The target is the bacterial chaperone NapD.

Target sequence: MPISGLVITFASQVEEHSAAIESLHEVPEIEIGNASGSKLAIVVDSADKRRDQQIWNMVRELPGVIDLAVAMVAFDEDNETAERESIRNLE

Starting nanobody, numbered sequentially along the chain: EVQLVESGGGLVQPGRSLTLSCAASGFIVSKNLVGWYRQAPGKQRELVAAIFRDRTDYADSVKGRFTISRDNAKNSIYLQMNSLRPEDTALYYCAALVLELLQLYWGQGTQVTVSS

Computed backbone of the complex, before any changes:
């Protein structure tokens, strides 16, 4: 089961993005960590690599999110490949 | 000040066991995502094991052989490495995503060498 630590950057203060925060709360695999300024830490604990990538992609698409940094994640060939394909397919 | 101090590395023969320790200060280990990375010569640094709350994750190459654990009273994490192989030779780093500070921290690393 992959565990990933991510830092979300919003366009403005995290408190101004309640719709995005509500969407994060609706995902059972996400634990919301602390916010500081425009940044919010989350931990994603998903059942498999595909679900993990789906969650990362959903987070990138939330309103007001301008960056998603992957701070801690297992490196393997499948995760890296899926992440690259997901980025190209987010059009 | 956040600090992570690794210990327990050394030279061991294949098939033997070794336990790595990481003493943390400046944050509470049990409230954060913490784990072990390793970097072998000529390879990228890779996550070996991670622990968050009651959940653990392992790289496929170490599953069944390595176990991450946490001692909340000592604010420390450990990596029990069994059935060591030459391919496990690397510099092992303790790492933490400290959620309150929104930042990833690293220790200085401890060398593990598995050679006959």
């Amino acid at each position: 089961m992959p565990i990933s630590g991510l830092v979300i950057t919003f366009a403005s203060q995290v408190e101004e993005h309640s719709a995005a925060i509500e969407s994060l709360h609706e995902v059972p695999e996400i634990e919301i960590g602390n916010a500081s300024g425009s940044k919010l830490a989350i931990v994603v604990d998903s059942a498999d690599k595909r679900r993990d990538q789906q969650i990362w992609n959903m987070v990138r698409e939330l309103p007001g999110v301008i960056d998603l940094a992957v701070a801690m994640v297992a490196f393997d060939e499948d995760n890296e490949t899926a992440e690259r394909e997901s980025i190209r397919n987010l059009e | 000040e956040v600090q992570l101090v690794e210990s327990g590395g050394g030279l061991v023969q294949p098939g033997r066991s070794l336990t790595l320790s990481c003493a943390a200060s400046g944050f509470i280990v049990s409230k954060n995502l913490v784990g072990w990375y390793r970097q072998a010569p000529g390879k990228q640094r890779e996550l070996v094991a991670a622990i968050f709350r009651d959940r653990t994750d392992y790289a496929d190459s170490v599953k069944g052989r390595f176990t991450i654990s946490r001692d909340n009273a000592k604010n420390s994490i450990y990596l029990q490495m069994n059935s060591l192989r030459p391919e496990d030779t690397a510099l092992y780093y303790c790492a933490a995503l400290v959620l309150e500070l929104l930042q990833l921290y690293w220790g200085q690393g401890t060398q593990v060498t598995v050679s006959s």

All structures and all effects of substitutions were predicted by computation, and none was measured.

## Mutant 1: positions 33 and 100

Given L33->D + E100->S, predicted binding dropped sharply. In CDR1, binder L33 had rested against target I3 and M72, while E100 in CDR3 had only grazed target N34. The mutant could not be placed reliably. A charge beside two hydrophobic residues was the likelier cause, though the substitutions were not separated.

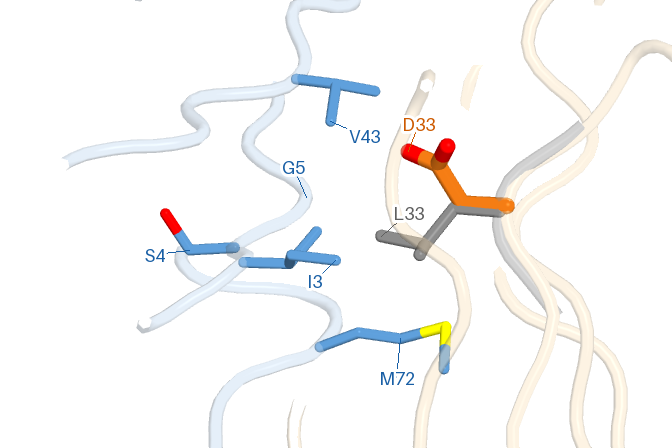
L33->D overlaid on the parent's pose, with the old side chain gray, the new one orange, and target I3, S4, G5, V43 and M72 blue. Dashes in these pictures mark polar contacts in a single prediction; a bond that most other predictions lack is treated as absent in the text.

## Mutant 2: position 33

With L33->G, binding was predicted to be compromised. No dependable binding mode emerged. Glycine left no side chain to meet target I3 and M72, suggesting that losing this packing was costly even without an added charge.

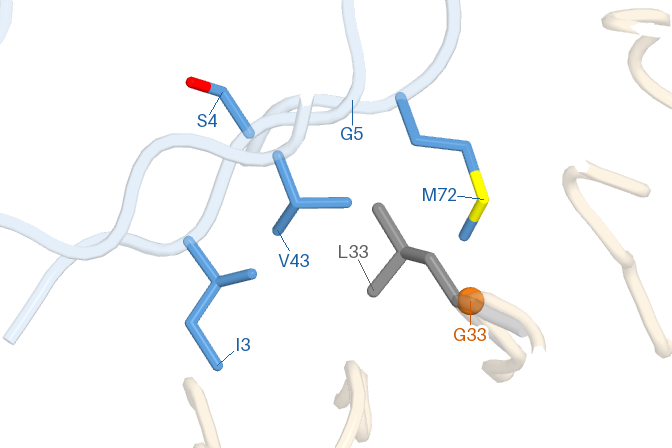
L33->G overlaid on the parent's pose, near target I3, V43 and M72.

## Mutant 3: position 52

With F52->K, the target was expected to be held far more weakly. The binder's CDR2 ring had lain against target E31 and V43, and the mutant's placement was uncertain. Lysine could in principle pair with E31, but probably could not replace a broad nonpolar face over V43.

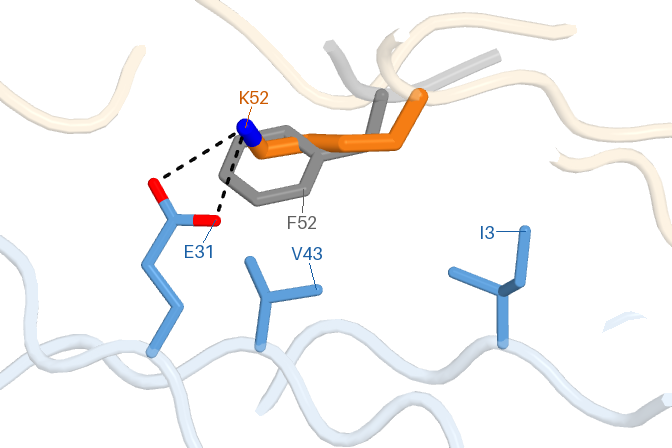
F52->K beside target I3, E31 and V43.

## Mutant 4: positions 100 and 104

E100->Y + L104->T retained about the predicted affinity of the parent sequence. Binder Y100 packed against target N34, which glutamate had only brushed, while the shorter T104 lost most of leucine's contact with target M72. Either both changes mattered little or they offset each other. Neither was carried forward.

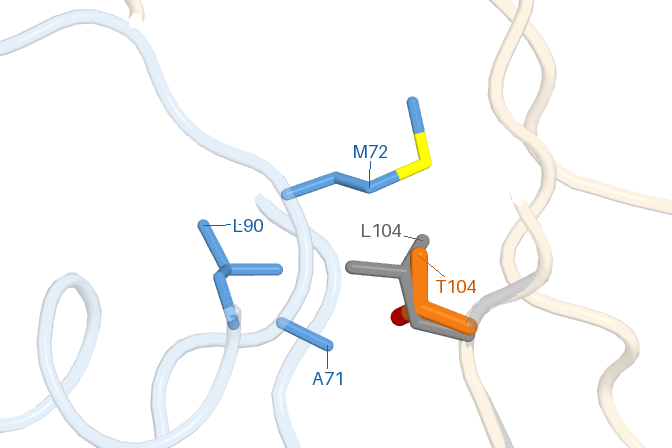
L104->T beside target A71, M72 and L90.

## Mutant 5: position 97

Modelled binding fell steeply with L97->S. In CDR3, binder L97 had covered target G5, A71 and M72, and without it no convincing complex formed. Glycine and alanine leave room on a sheet for a partner's side chain, and a small polar serine probably left that space unfilled.

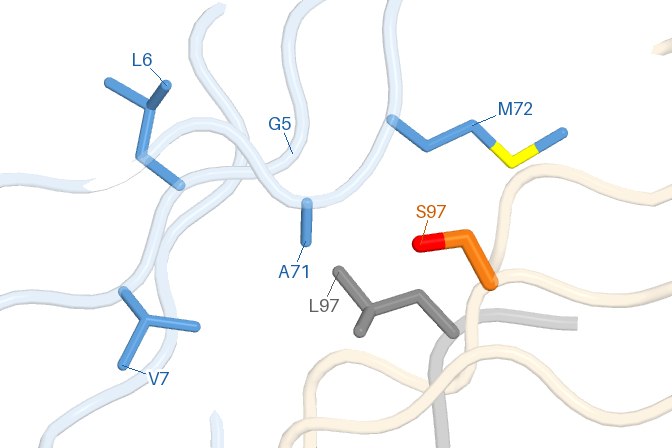
L97->S near target G5, A71 and M72.

## Mutant 6: positions 33 and 99

With L33->F + L99->I, binding was predicted to be severely compromised. Binder L33 had contacted target I3 and M72, and binder L99 target A41 and V43. Both replacements stayed hydrophobic, so the bulkier ring or isoleucine's branching near the backbone may have fitted poorly. Neither could be singled out, and the mutant's contacts were uncertain.

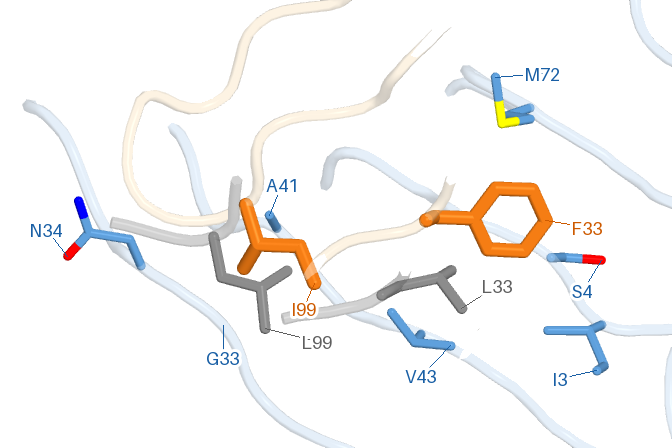
L33->F + L99->I near target I3, A41, V43 and M72.

## Mutant 7: positions 54 and 97

With D54->T + L97->F, the target was expected to be held far more tightly. Binder F97 kept leucine's contacts with target G5, A71 and M72 and also reached L6, V7 and A41, although binder L102 lost target S36. Position 54 made no lasting contact before or after. Better filling of the space over G5 was a plausible explanation, but F97 was not tested alone. Both substitutions entered the parent sequence, until then the starting design.

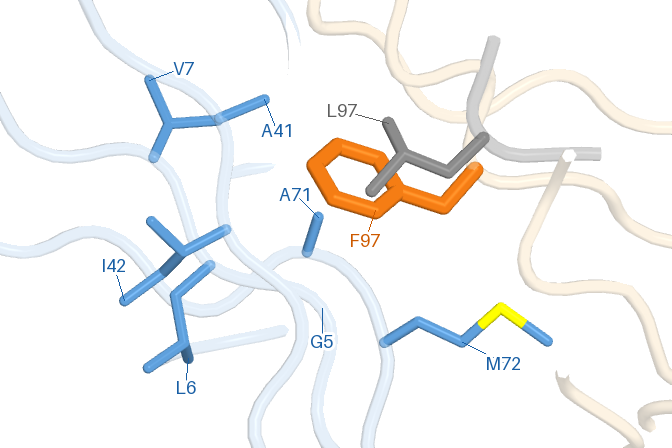
L97->F among target G5, L6, V7, A41, A71 and M72.

## Mutant 8: position 99

Given L99->H, computed binding dropped far below that of the parent sequence. Binder L99 had sat against target G33 and V43, whereas histidine only skimmed N34, A41 and V43. The flat, more polar ring apparently fitted this nonpolar patch poorly, and contacts gained elsewhere did not compensate.

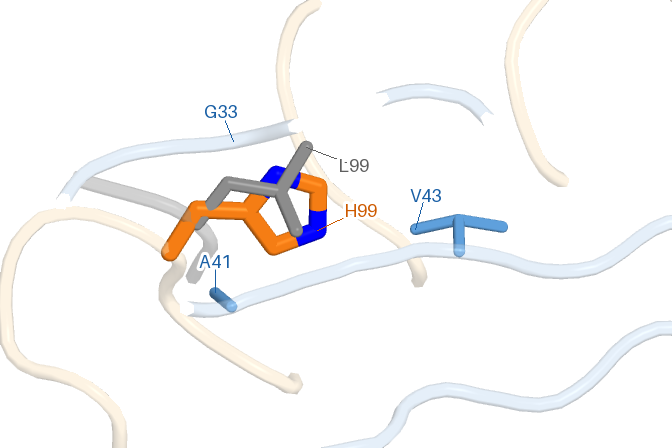
L99->H beside target G33, A41 and V43.

## Mutant 9: position 57

D57->R was predicted to leave binding essentially untouched. Binder D57 had contacted target P2 and I3 and hydrogen-bonded to the I3 backbone. Arginine bonded to the target's M1 backbone, lay along M1, I3 and A74, and formed a salt bridge with D45. Meanwhile binder K63 paired with target D76, and binder R55 lost target M1. The exchange seemed roughly even, and D57 stayed.

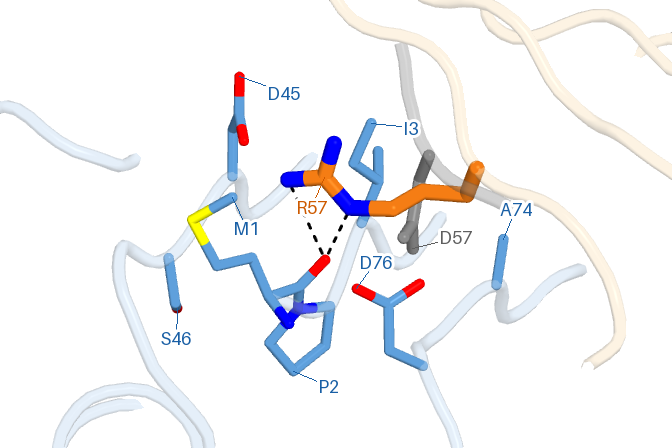
D57->R near target M1, P2, I3, D45 and A74.

## Mutant 10: positions 97 and 102

F97->Y + L102->D greatly diminished predicted affinity. Binder Y97 gained a hydrogen bond to the target's L6 backbone but lost V7. Binder D102 kept only target A41, giving up N34, K39 and L40. Burying polar groups costs their interactions with water, which the new hydrogen bonds may not have repaid. Either substitution, or both, could have been responsible.

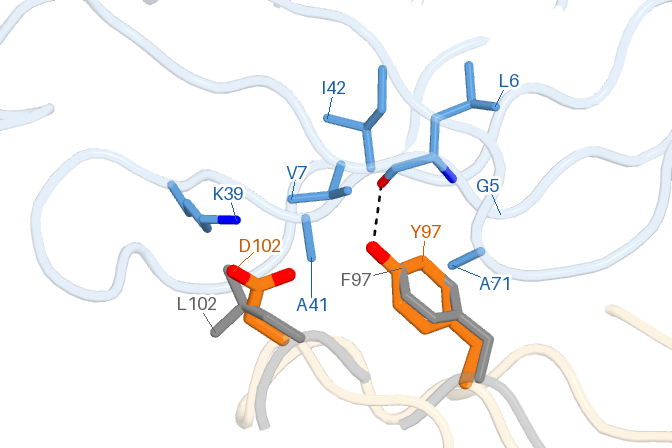
F97->Y + L102->D near target G5, L6, V7, K39 and A41.

## Mutant 11: position 102

Predicted binding dropped with L102->H. Histidine still lay against target K39, L40 and A41, added V7 and S36, and hydrogen-bonded to the backbone of N34, a residue leucine had packed against. These contacts did not explain the loss, though partial burial of a polar ring might.

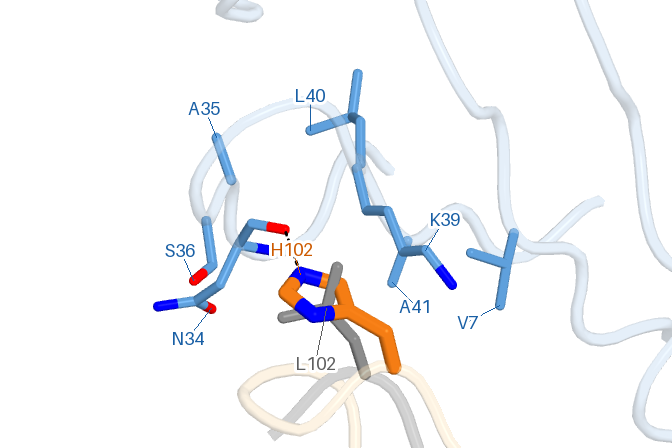
L102->H among target V7, N34, S36, K39, L40 and A41.

## Mutant 12: position 55

With R55->S, the target was expected to be held more tightly. Binder R55 had contacted target M1 and formed a salt bridge with D45, whereas serine simply hydrogen-bonded to D45. In CDR3, L99 gained target A41 and a backbone hydrogen bond with N34, and binder L102 regained target S36. Removing a long, flexible side chain may have let the binder settle better. S55 joined the parent sequence.

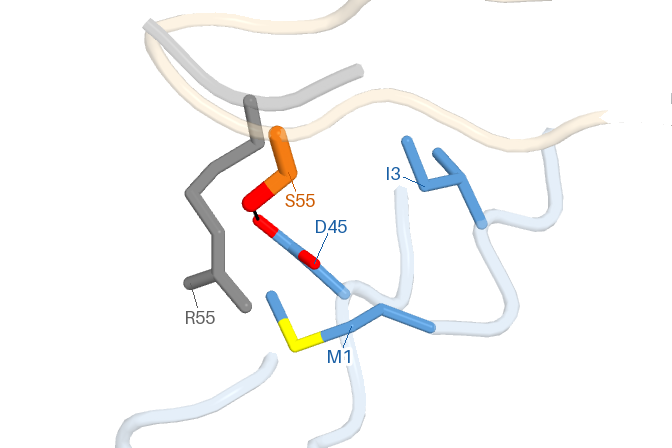
R55->S beside target M1, I3 and D45.

## Mutant 13: position 57

D57->W was predicted to improve binding. Where aspartate had engaged target P2 and I3, tryptophan lay against A74 and F75 and hydrogen-bonded to the F75 backbone. Its large ring and hydrogen-bond donor probably suited this junction of strand and loop. Nearby packing shifted, with binder L33 gaining target S4 and binder F97 losing target M72. W57 was carried forward.

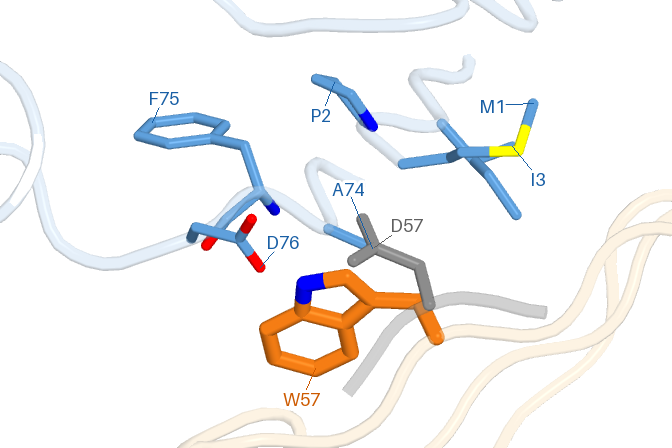
D57->W near target P2, I3, A74 and F75.

## Mutant 14: position 102

L102->E diminished modelled affinity versus the parent sequence. Leucine had spanned target N34, S36, K39, L40 and A41, but glutamate retained only A41 and made no salt bridge with K39. Despite that lysine, the site appeared to prefer nonpolar packing, consistent with the histidine and aspartate mutants.

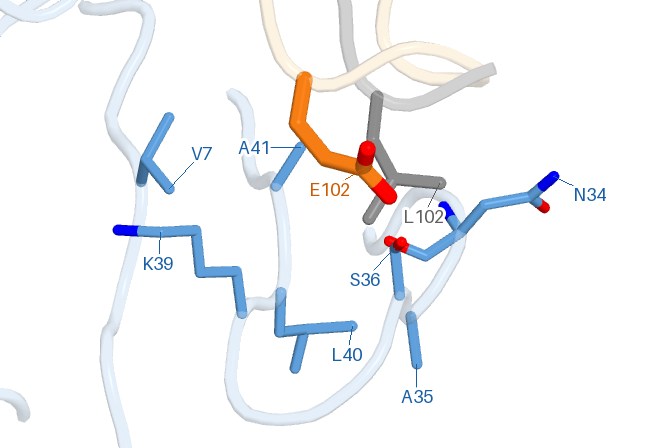
L102->E near target N34, S36, K39, L40 and A41.

## Mutant 15: positions 95 and 96

Given A95->L + A96->Y, predicted binding fell sharply. Both binder alanines had lightly touched target M72. L95 packed against it more fully, while Y96 found no stable partner on the target. Binder L33 lost target S4, and binder L102 traded target N34 for V7. Added bulk at the base of CDR3 may have displaced the loop, but the contacts did not account for so large a loss.

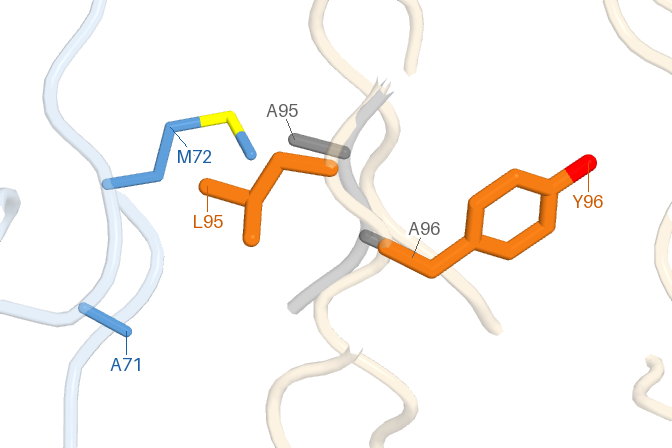
A95->L + A96->Y near target A71 and M72, with the parent overlaid on the mutant's pose.

## Mutant 16: position 57

With W57->S, binding was expected to suffer. Serine gave up target A74 and F75, instead touching I3 and hydrogen-bonding to the M1 backbone. This resembled the earlier aspartate's arrangement and supported the inference that tryptophan's advantage lay in reaching F75.

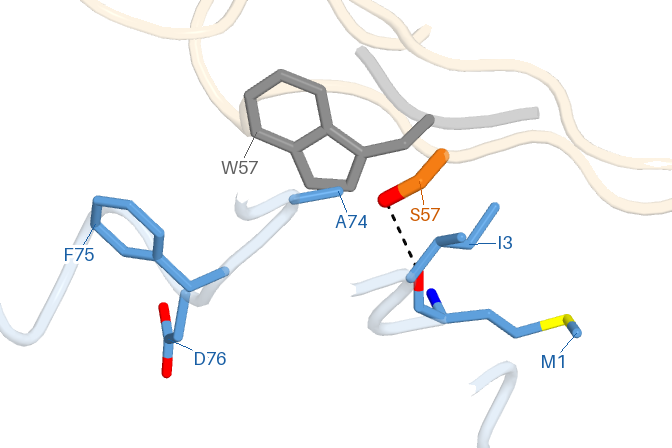
W57->S near target M1, I3, A74 and F75.

## Mutant 17: position 53

With R53->K, the target was predicted to be held about equally tightly. Lysine preserved the salt bridge to target E31, suggesting that either positive side chain could serve. R53 stayed in the parent sequence.

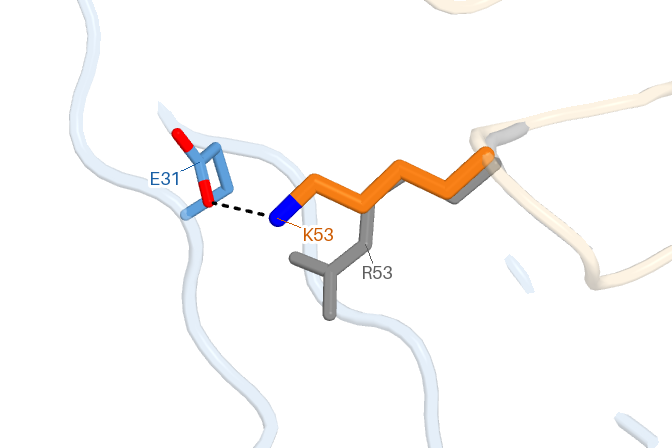
R53->K beside target E31.

## The resulting design

The best design carried D54->T + R55->S + D57->W + L97->F, and its predicted binding was far better than that of the starting nanobody, with a confidently modelled interface.

Final sequence: EVQLVESGGGLVQPGRSLTLSCAASGFIVSKNLVGWYRQAPGKQRELVAAIFRTSTWYADSVKGRFTISRDNAKNSIYLQMNSLRPEDTALYYCAAFVLELLQLYWGQGTQVTVSS

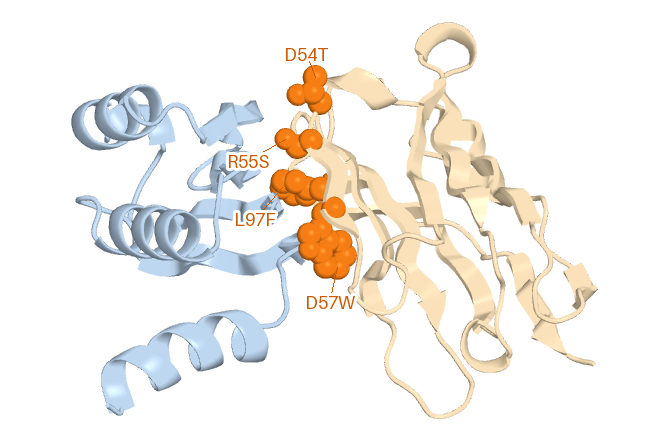
The final complex, with the target pale blue, the binder pale orange, and side chains that differ from the start as orange spheres.

## What the predictions favored

The predictions favored hydrophobic coverage of NapD's strands. In CDR3, this meant phenylalanine at 97 over target G5, V7, A41, V43 and A71, leucine at 99 against target G33 and A41 to V43, and leucine at 102 beside target K39 to A41. Binder L33 on target I3 and M72, and binder F52 on target E31 and V43, completed that surface.

Around it, the preferred binder residues were tryptophan at 57 for target A74 and F75, serine rather than arginine at 55 for target D45, and arginine or lysine at 53 for target E31. Binder positions 100 and 104 tolerated one joint change, and the contribution of T54 remained unresolved.

The predictions argued against small, polar or charged replacements in the hydrophobic core, even beside an opposite charge on the target. Hydrophobicity or bulk alone was not enough, since L33->F + L99->I and A95->L + A96->Y both fared very poorly as pairs. An extra hydrogen bond or salt bridge was a less reliable guide to predicted binding than a nonpolar side chain that fitted its site.